A glutamate on one of the target's strands stood out at this site, because a run of the nanobody's CDR2 residues gathered around it. The target was a bacterial DUF1902 domain-containing protein. Every structure here was computed rather than measured, and each change in binding is a prediction model's judgement of that mutant's interface.

Target sequence: MAYTVQATWDEEAKVWVAESEDVPGLATEAESPEALLNKLRVLVPELLELNGCLPSNEKSVEVVIRYQREERATVPLAA

Starting nanobody: QVQLVESGGGLVQPGGSLRLSCAASGFNFSKSNMTWVRQAPGKGPEWIADITAVQIKYRDDSTKGRFTISRDNAKNTLYLQMTSLKPEDTALYYCTALVDLDGLGEDLEKYRGPGTQVTVSS

Numbering runs sequentially along each chain, with no antibody scheme, which makes that glutamate E29. In the starting model, CDR2 lay against the target's strands, CDR3 met the helix around target K39, and framework residues covered target L50. Each mutant was made from the working design, meaning the best one so far, and compared with it.

L108V shortened a CDR3 leucine that rested against target N38 and K39. The substitution was predicted to be neutral and was not kept. Valine reached the same residues, although binder K110 lost touch with target V42, so leucine's extra length apparently added little.

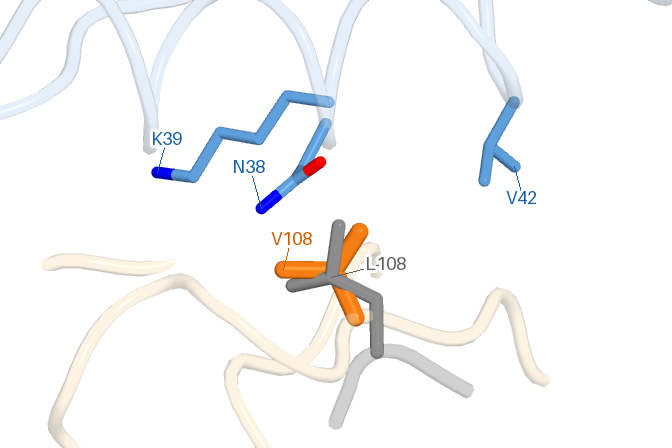
L108V beside target N38, K39 and V42, with the old side chain gray, the new one orange and target residues blue. Here and below, any dashes link polar atoms that lie close in one sampled model; the description keeps to bonds found in a majority of the models.

L104Y put an aromatic ring in place of a CDR3 leucine that only grazed target A35. Predicted binding was essentially unchanged, and leucine stayed. Tyrosine made the same marginal contact, which suggests that this position was too peripheral to use a larger side chain.

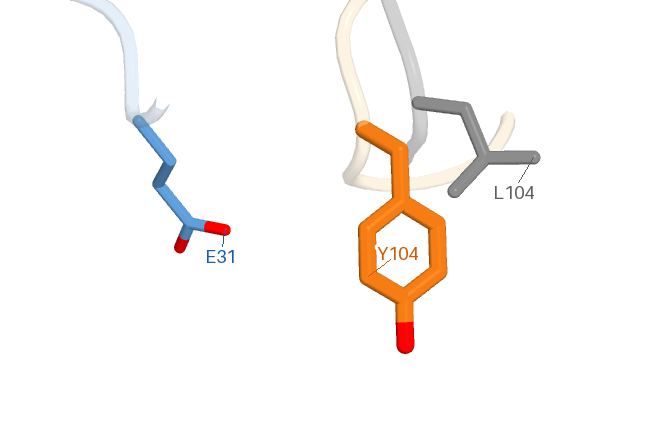
L104Y shown with target E31.

In CDR2, D50E lengthened an aspartate that just reached target G25 and A27. This mutant was predicted to bind about as tightly as the working design and was set aside. Glutamate settled against target A27, but a longer reach with the same negative charge seemed to offer no net advantage.

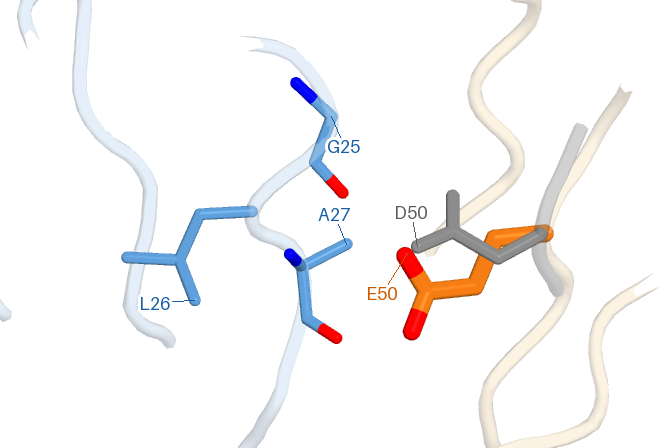
D50E beside target G25, L26 and A27.

V54L enlarged a CDR2 valine that lay against target V17 and E29. The mutant was predicted to bind much more tightly and became the working design. Leucine kept the contact with E29 but not V17. Meanwhile, binder Q55 gained a hydrogen bond to target E29, and binder E106 no longer sat close to the like-charged target E34. The benefit may therefore have come from adjustments elsewhere in the interface more than from leucine's own packing.

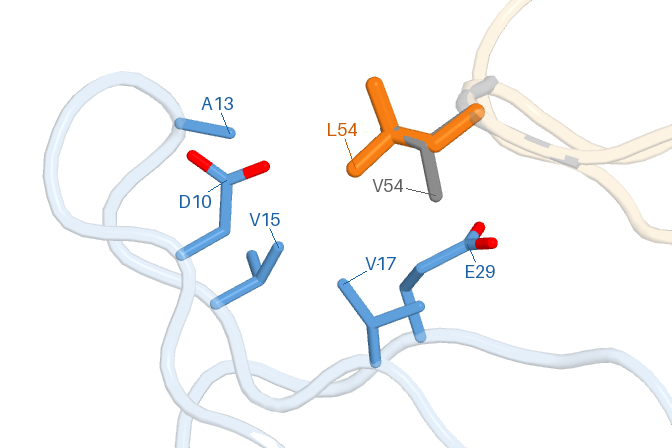
V54L among target D10, A13, V15, V17 and E29.

N33V replaced a CDR1 asparagine that hydrogen-bonded to the backbone of target A27 and both touched and hydrogen-bonded to target T28. The predicted effect was neutral, so asparagine remained. Valine gave up the hydrogen bonds and nestled against target T28 and L43, with the nonpolar contact plausibly making up for the loss.

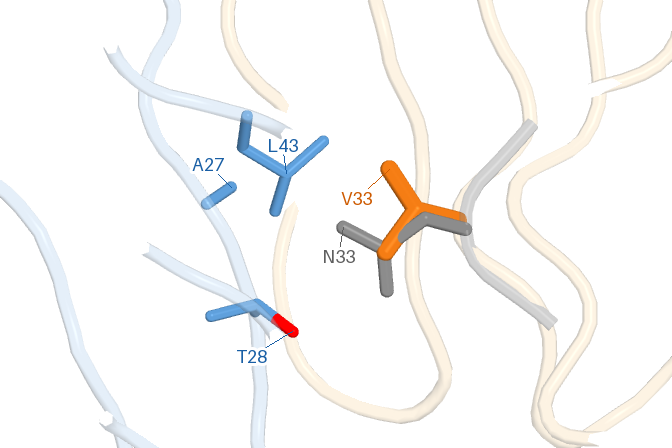
N33V beside target A27, T28 and L43.

K110E reversed the charge of a CDR3 lysine that lay along target V42 and E46 and formed a salt bridge with the latter. Binding was predicted to stay about the same, and the substitution was dropped. The new glutamate faced the like charge of E46, while binder V37, W47 and K57 picked up contacts with target L50, N51 and G25, respectively. Either those compensated, or the salt bridge was worth little.

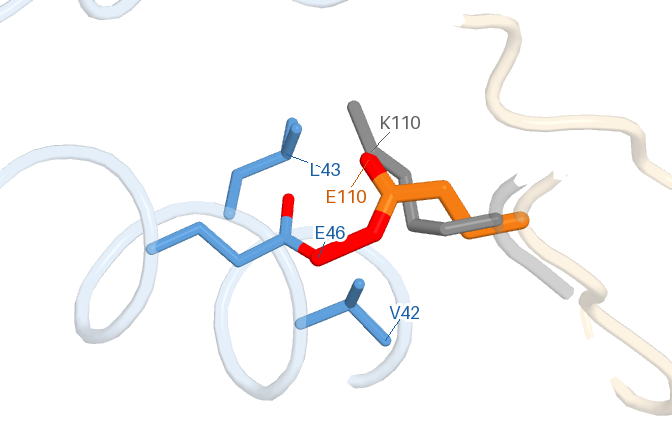
K110E beside target V42, L43 and E46.

Q55N removed one methylene from a CDR2 glutamine that touched target V17 and A27 and hydrogen-bonded to target E29 and the backbone of A18 and T28. This mutant was predicted to bind far more weakly and was discarded. It could not be placed on the target with confidence, so its contacts are unknown. Since the amide group was preserved, the likely problem was reach: backbone partners have little freedom to move toward a shorter side chain.

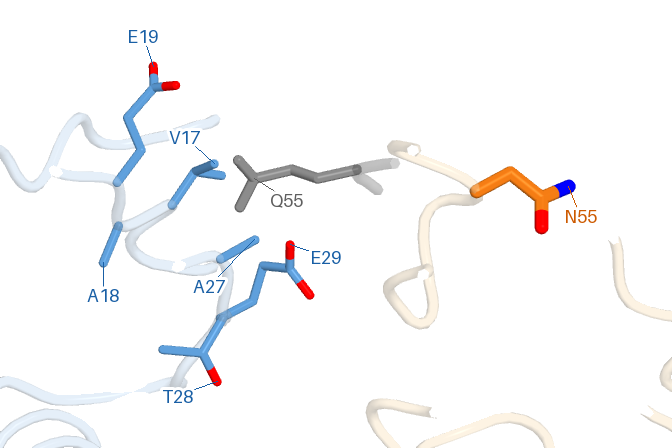
Q55N laid onto the earlier design's pose, with target V17, A18, E19, A27, T28 and E29.

N33D put a negative charge on the CDR1 position that hydrogen-bonded to target T28 and the A27 backbone. It was predicted to be beneficial and was carried forward. Aspartate lost the backbone bond, retained the T28 interactions and formed a salt bridge with target K39. That pairing probably outweighed both the lost bond and the nearby negative charge of target E29.

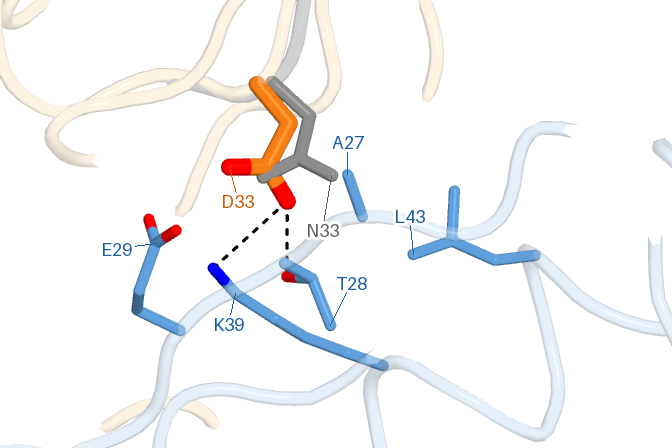
N33D among target A27, T28, E29, K39 and L43.

L98I moved the branch point of a CDR3 leucine that sat against target K39, V42 and L43. Weaker binding was predicted, and leucine was retained. Isoleucine touched only L43. The two side chains are the same size, so branching nearer the backbone presumably left isoleucine less able to spread across this face of the helix.

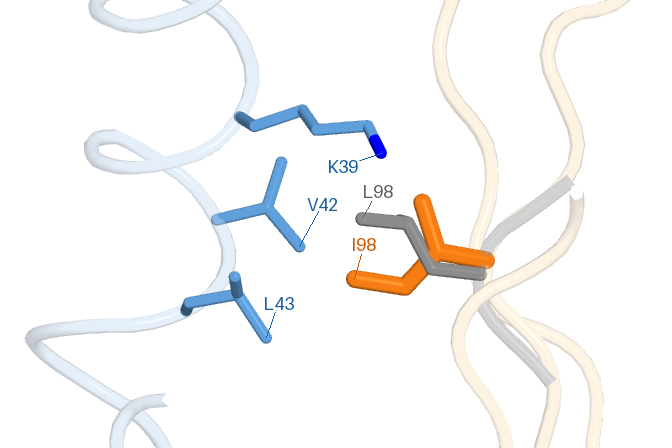
L98I beside target K39, V42 and L43.

L54Y introduced a ring where the CDR2 leucine now contacted target A13 and E29. The substitution was predicted to be deleterious and was not adopted. Tyrosine added a contact with target V15, but the backbone of binder A53 lost its hydrogen bond to target E29. The bulkier group may have gained surface at the expense of the loop's fit.

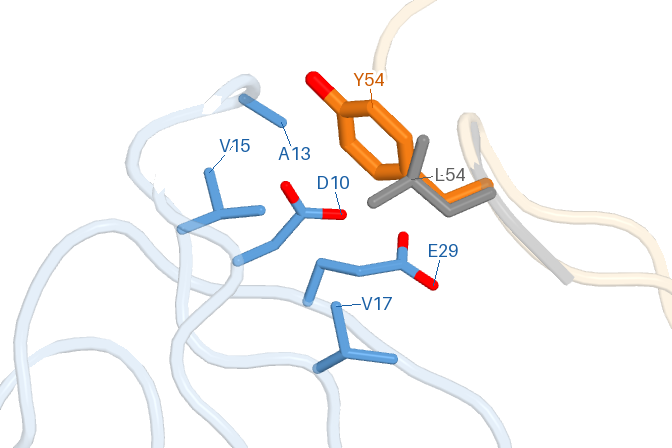
L54Y among target D10, A13, V15, V17 and E29.

R59I exchanged a CDR2 arginine, by then only brushing target N51, for a branched hydrophobic residue. The mutant was predicted to bind much more weakly, so arginine stayed. Isoleucine made no stable target contact. Binder T52 and L54 gained some packing, but framework W47 lost its contacts with target P24 and L50 and its hydrogen bond to N51. Arginine may have mattered indirectly, by helping to seat that tryptophan.

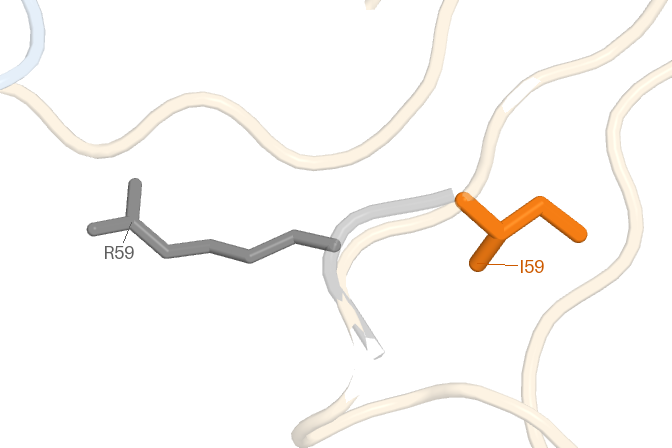
R59I, with the old binder laid onto the new pose.

R59H tried a polar ring in place of the same arginine at the fringe of target N51. It was predicted to be strongly deleterious and was also rejected. Histidine found no lasting partner, and binder W47 again lost target P24 and the bond to N51. Binder D33 lost its packing against target T28, although the backbone of binder L54 gained a hydrogen bond to target E29. The shared losses at W47 strengthened the case for a supporting role for arginine.

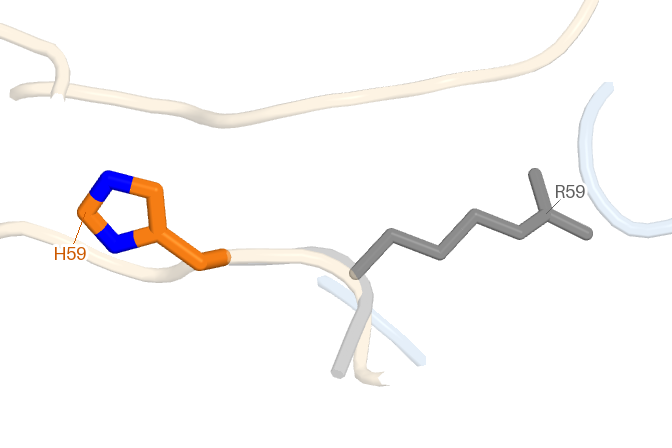
R59H, with the old binder laid onto the new pose.

D50N neutralized the CDR2 aspartate, which at this stage lightly touched target G25 and L26. The mutant was predicted to bind more tightly and became the working design. Asparagine hydrogen-bonded to the backbone of G25, although binder W47 lost contact with target P24. An amide can donate a hydrogen bond to a backbone carbonyl and a carboxylate cannot, which may explain why asparagine helped where glutamate had not.

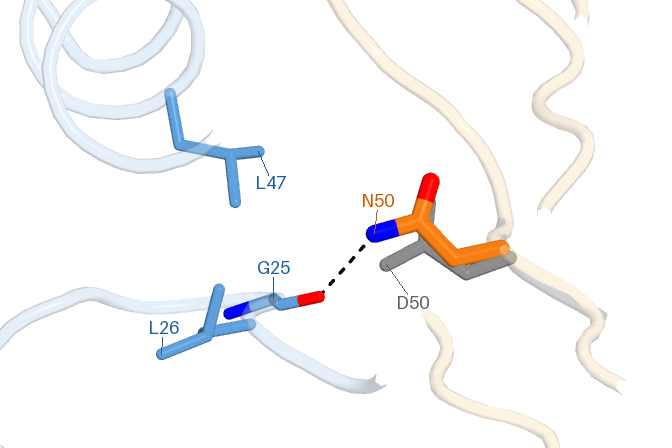
D50N beside target G25, L26 and L47.

D33Y placed a large aromatic residue where the CDR1 aspartate engaged target T28 and K39. Binding was predicted to weaken, and aspartate was kept. Tyrosine leaned on target A27 and L43 without the hydrogen bond or salt bridge. Among other shifts, binder L98 lost target K39 and binder E106 again approached target E34. Nonpolar contact had let valine match asparagine here, but it apparently could not replace the charge pair.

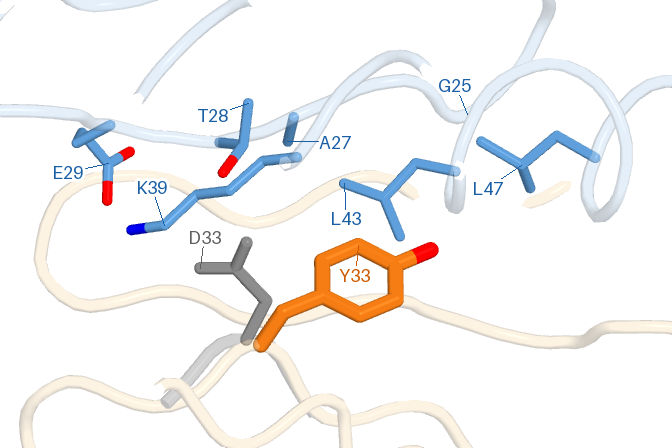
D33Y among target A27, T28, E29, K39 and L43.

K31L removed the charge from a CDR1 lysine that skimmed target E31 and K39. The prediction showed no real change in binding, and the working design stood. Leucine had no consistent contact with the target, so this position probably contributed little with either residue.

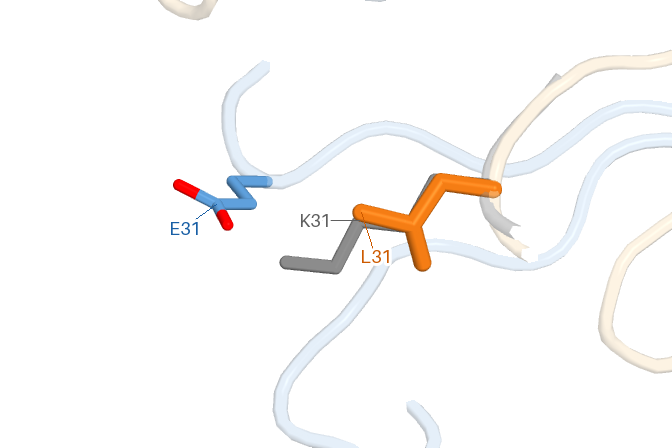
K31L shown with target E31.

K110S cut back the CDR3 lysine that lay against target E46 and formed a salt bridge with it. This was predicted to be neutral and was not carried forward. Serine hydrogen-bonded to E46, while binder V37 and W47 gained contacts with target L50 and P24, respectively. Together with the tolerated charge reversal, this suggested that the salt bridge was dispensable.

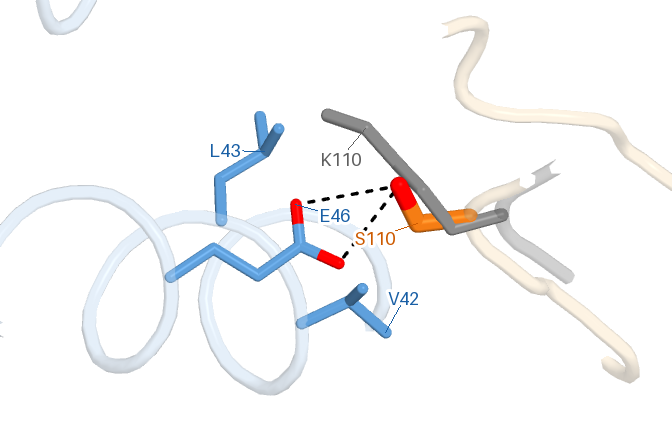
K110S beside target V42, L43 and E46.

K57L replaced a CDR2 lysine that formed a salt bridge with target E19 and stretched across target G25 and A27. The mutant was predicted to bind far more weakly and was discarded. Leucine held no stable contact, and the nanobody shifted on the target. Binder N50 switched its hydrogen bond from the backbone of target G25 to that of A27, and binder W47 lost its bond to target N51. Lysine's charge and long stem probably helped keep CDR2 in register.

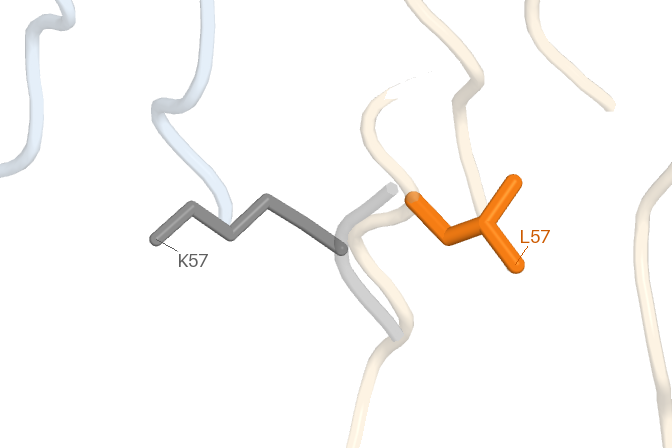
K57L, with the old binder laid onto the new pose.

G105D added a side chain to a CDR3 glycine whose backbone hydrogen-bonded to target N38. Predicted binding was about the same, so glycine remained. Aspartate preserved that bond and touched target A35. An interaction made through the backbone presumably did not depend on having glycine there.

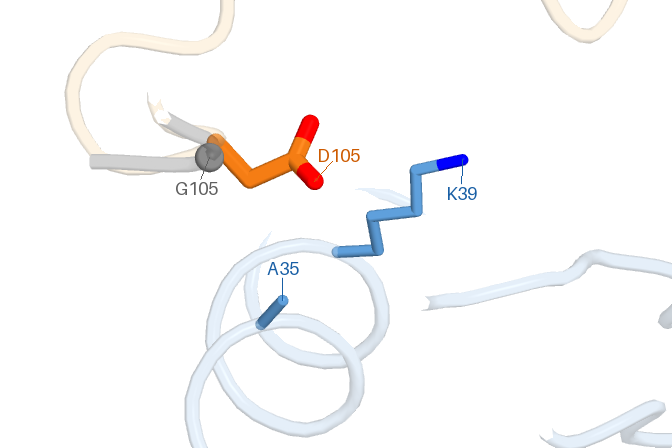
G105D beside target A35 and K39.

The best design overall combined V54L, N33D and D50N. It had a confidently modelled interface and was predicted to bind much more tightly than the starting nanobody.

Final sequence: QVQLVESGGGLVQPGGSLRLSCAASGFNFSKSDMTWVRQAPGKGPEWIANITALQIKYRDDSTKGRFTISRDNAKNTLYLQMTSLKPEDTALYYCTALVDLDGLGEDLEKYRGPGTQVTVSS

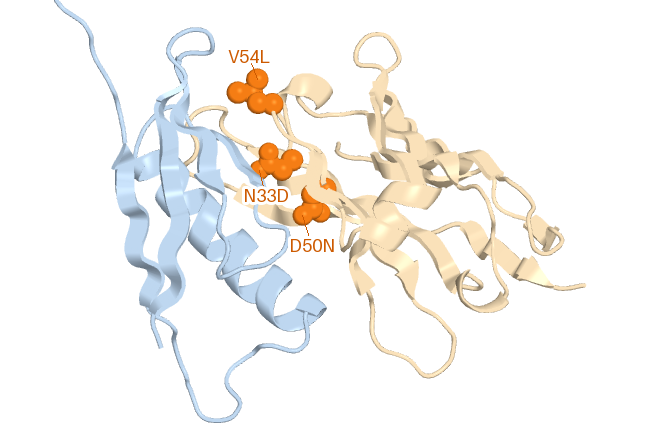
The whole final complex, with the target pale blue, the binder pale orange and the side chains that differ from the start as orange spheres.

For a binder to this target, the predictions favored a precisely fitted CDR2 above all. That meant glutamine at 55 to reach the target's strand backbone and E29, lysine at 57 to pair with target E19, and a neutral amide at 50 for the backbone of target G25. Leucine suited position 54 better than the smaller valine or the bulkier tyrosine. Arginine at 59 was worth keeping despite its faint direct contact, possibly because it supported binder W47. Toward the target's helix, the preferred residues were aspartate at binder position 33, paired with target K39, and leucine at 98, spanning target K39, V42 and L43.

The predictions argued against shortening binder Q55, swapping K57 for a hydrophobic residue, replacing R59, moving the branch at 98, or putting tyrosine at 33 or 54. Binder positions 31, 104, 105, 108 and 110 tolerated the substitutions tried but gained nothing from them. Contacts alone were an unreliable guide to what needed keeping: the salt bridge to target E46 could go at no predicted cost, whereas the lysine paired with target E19 was best left in place.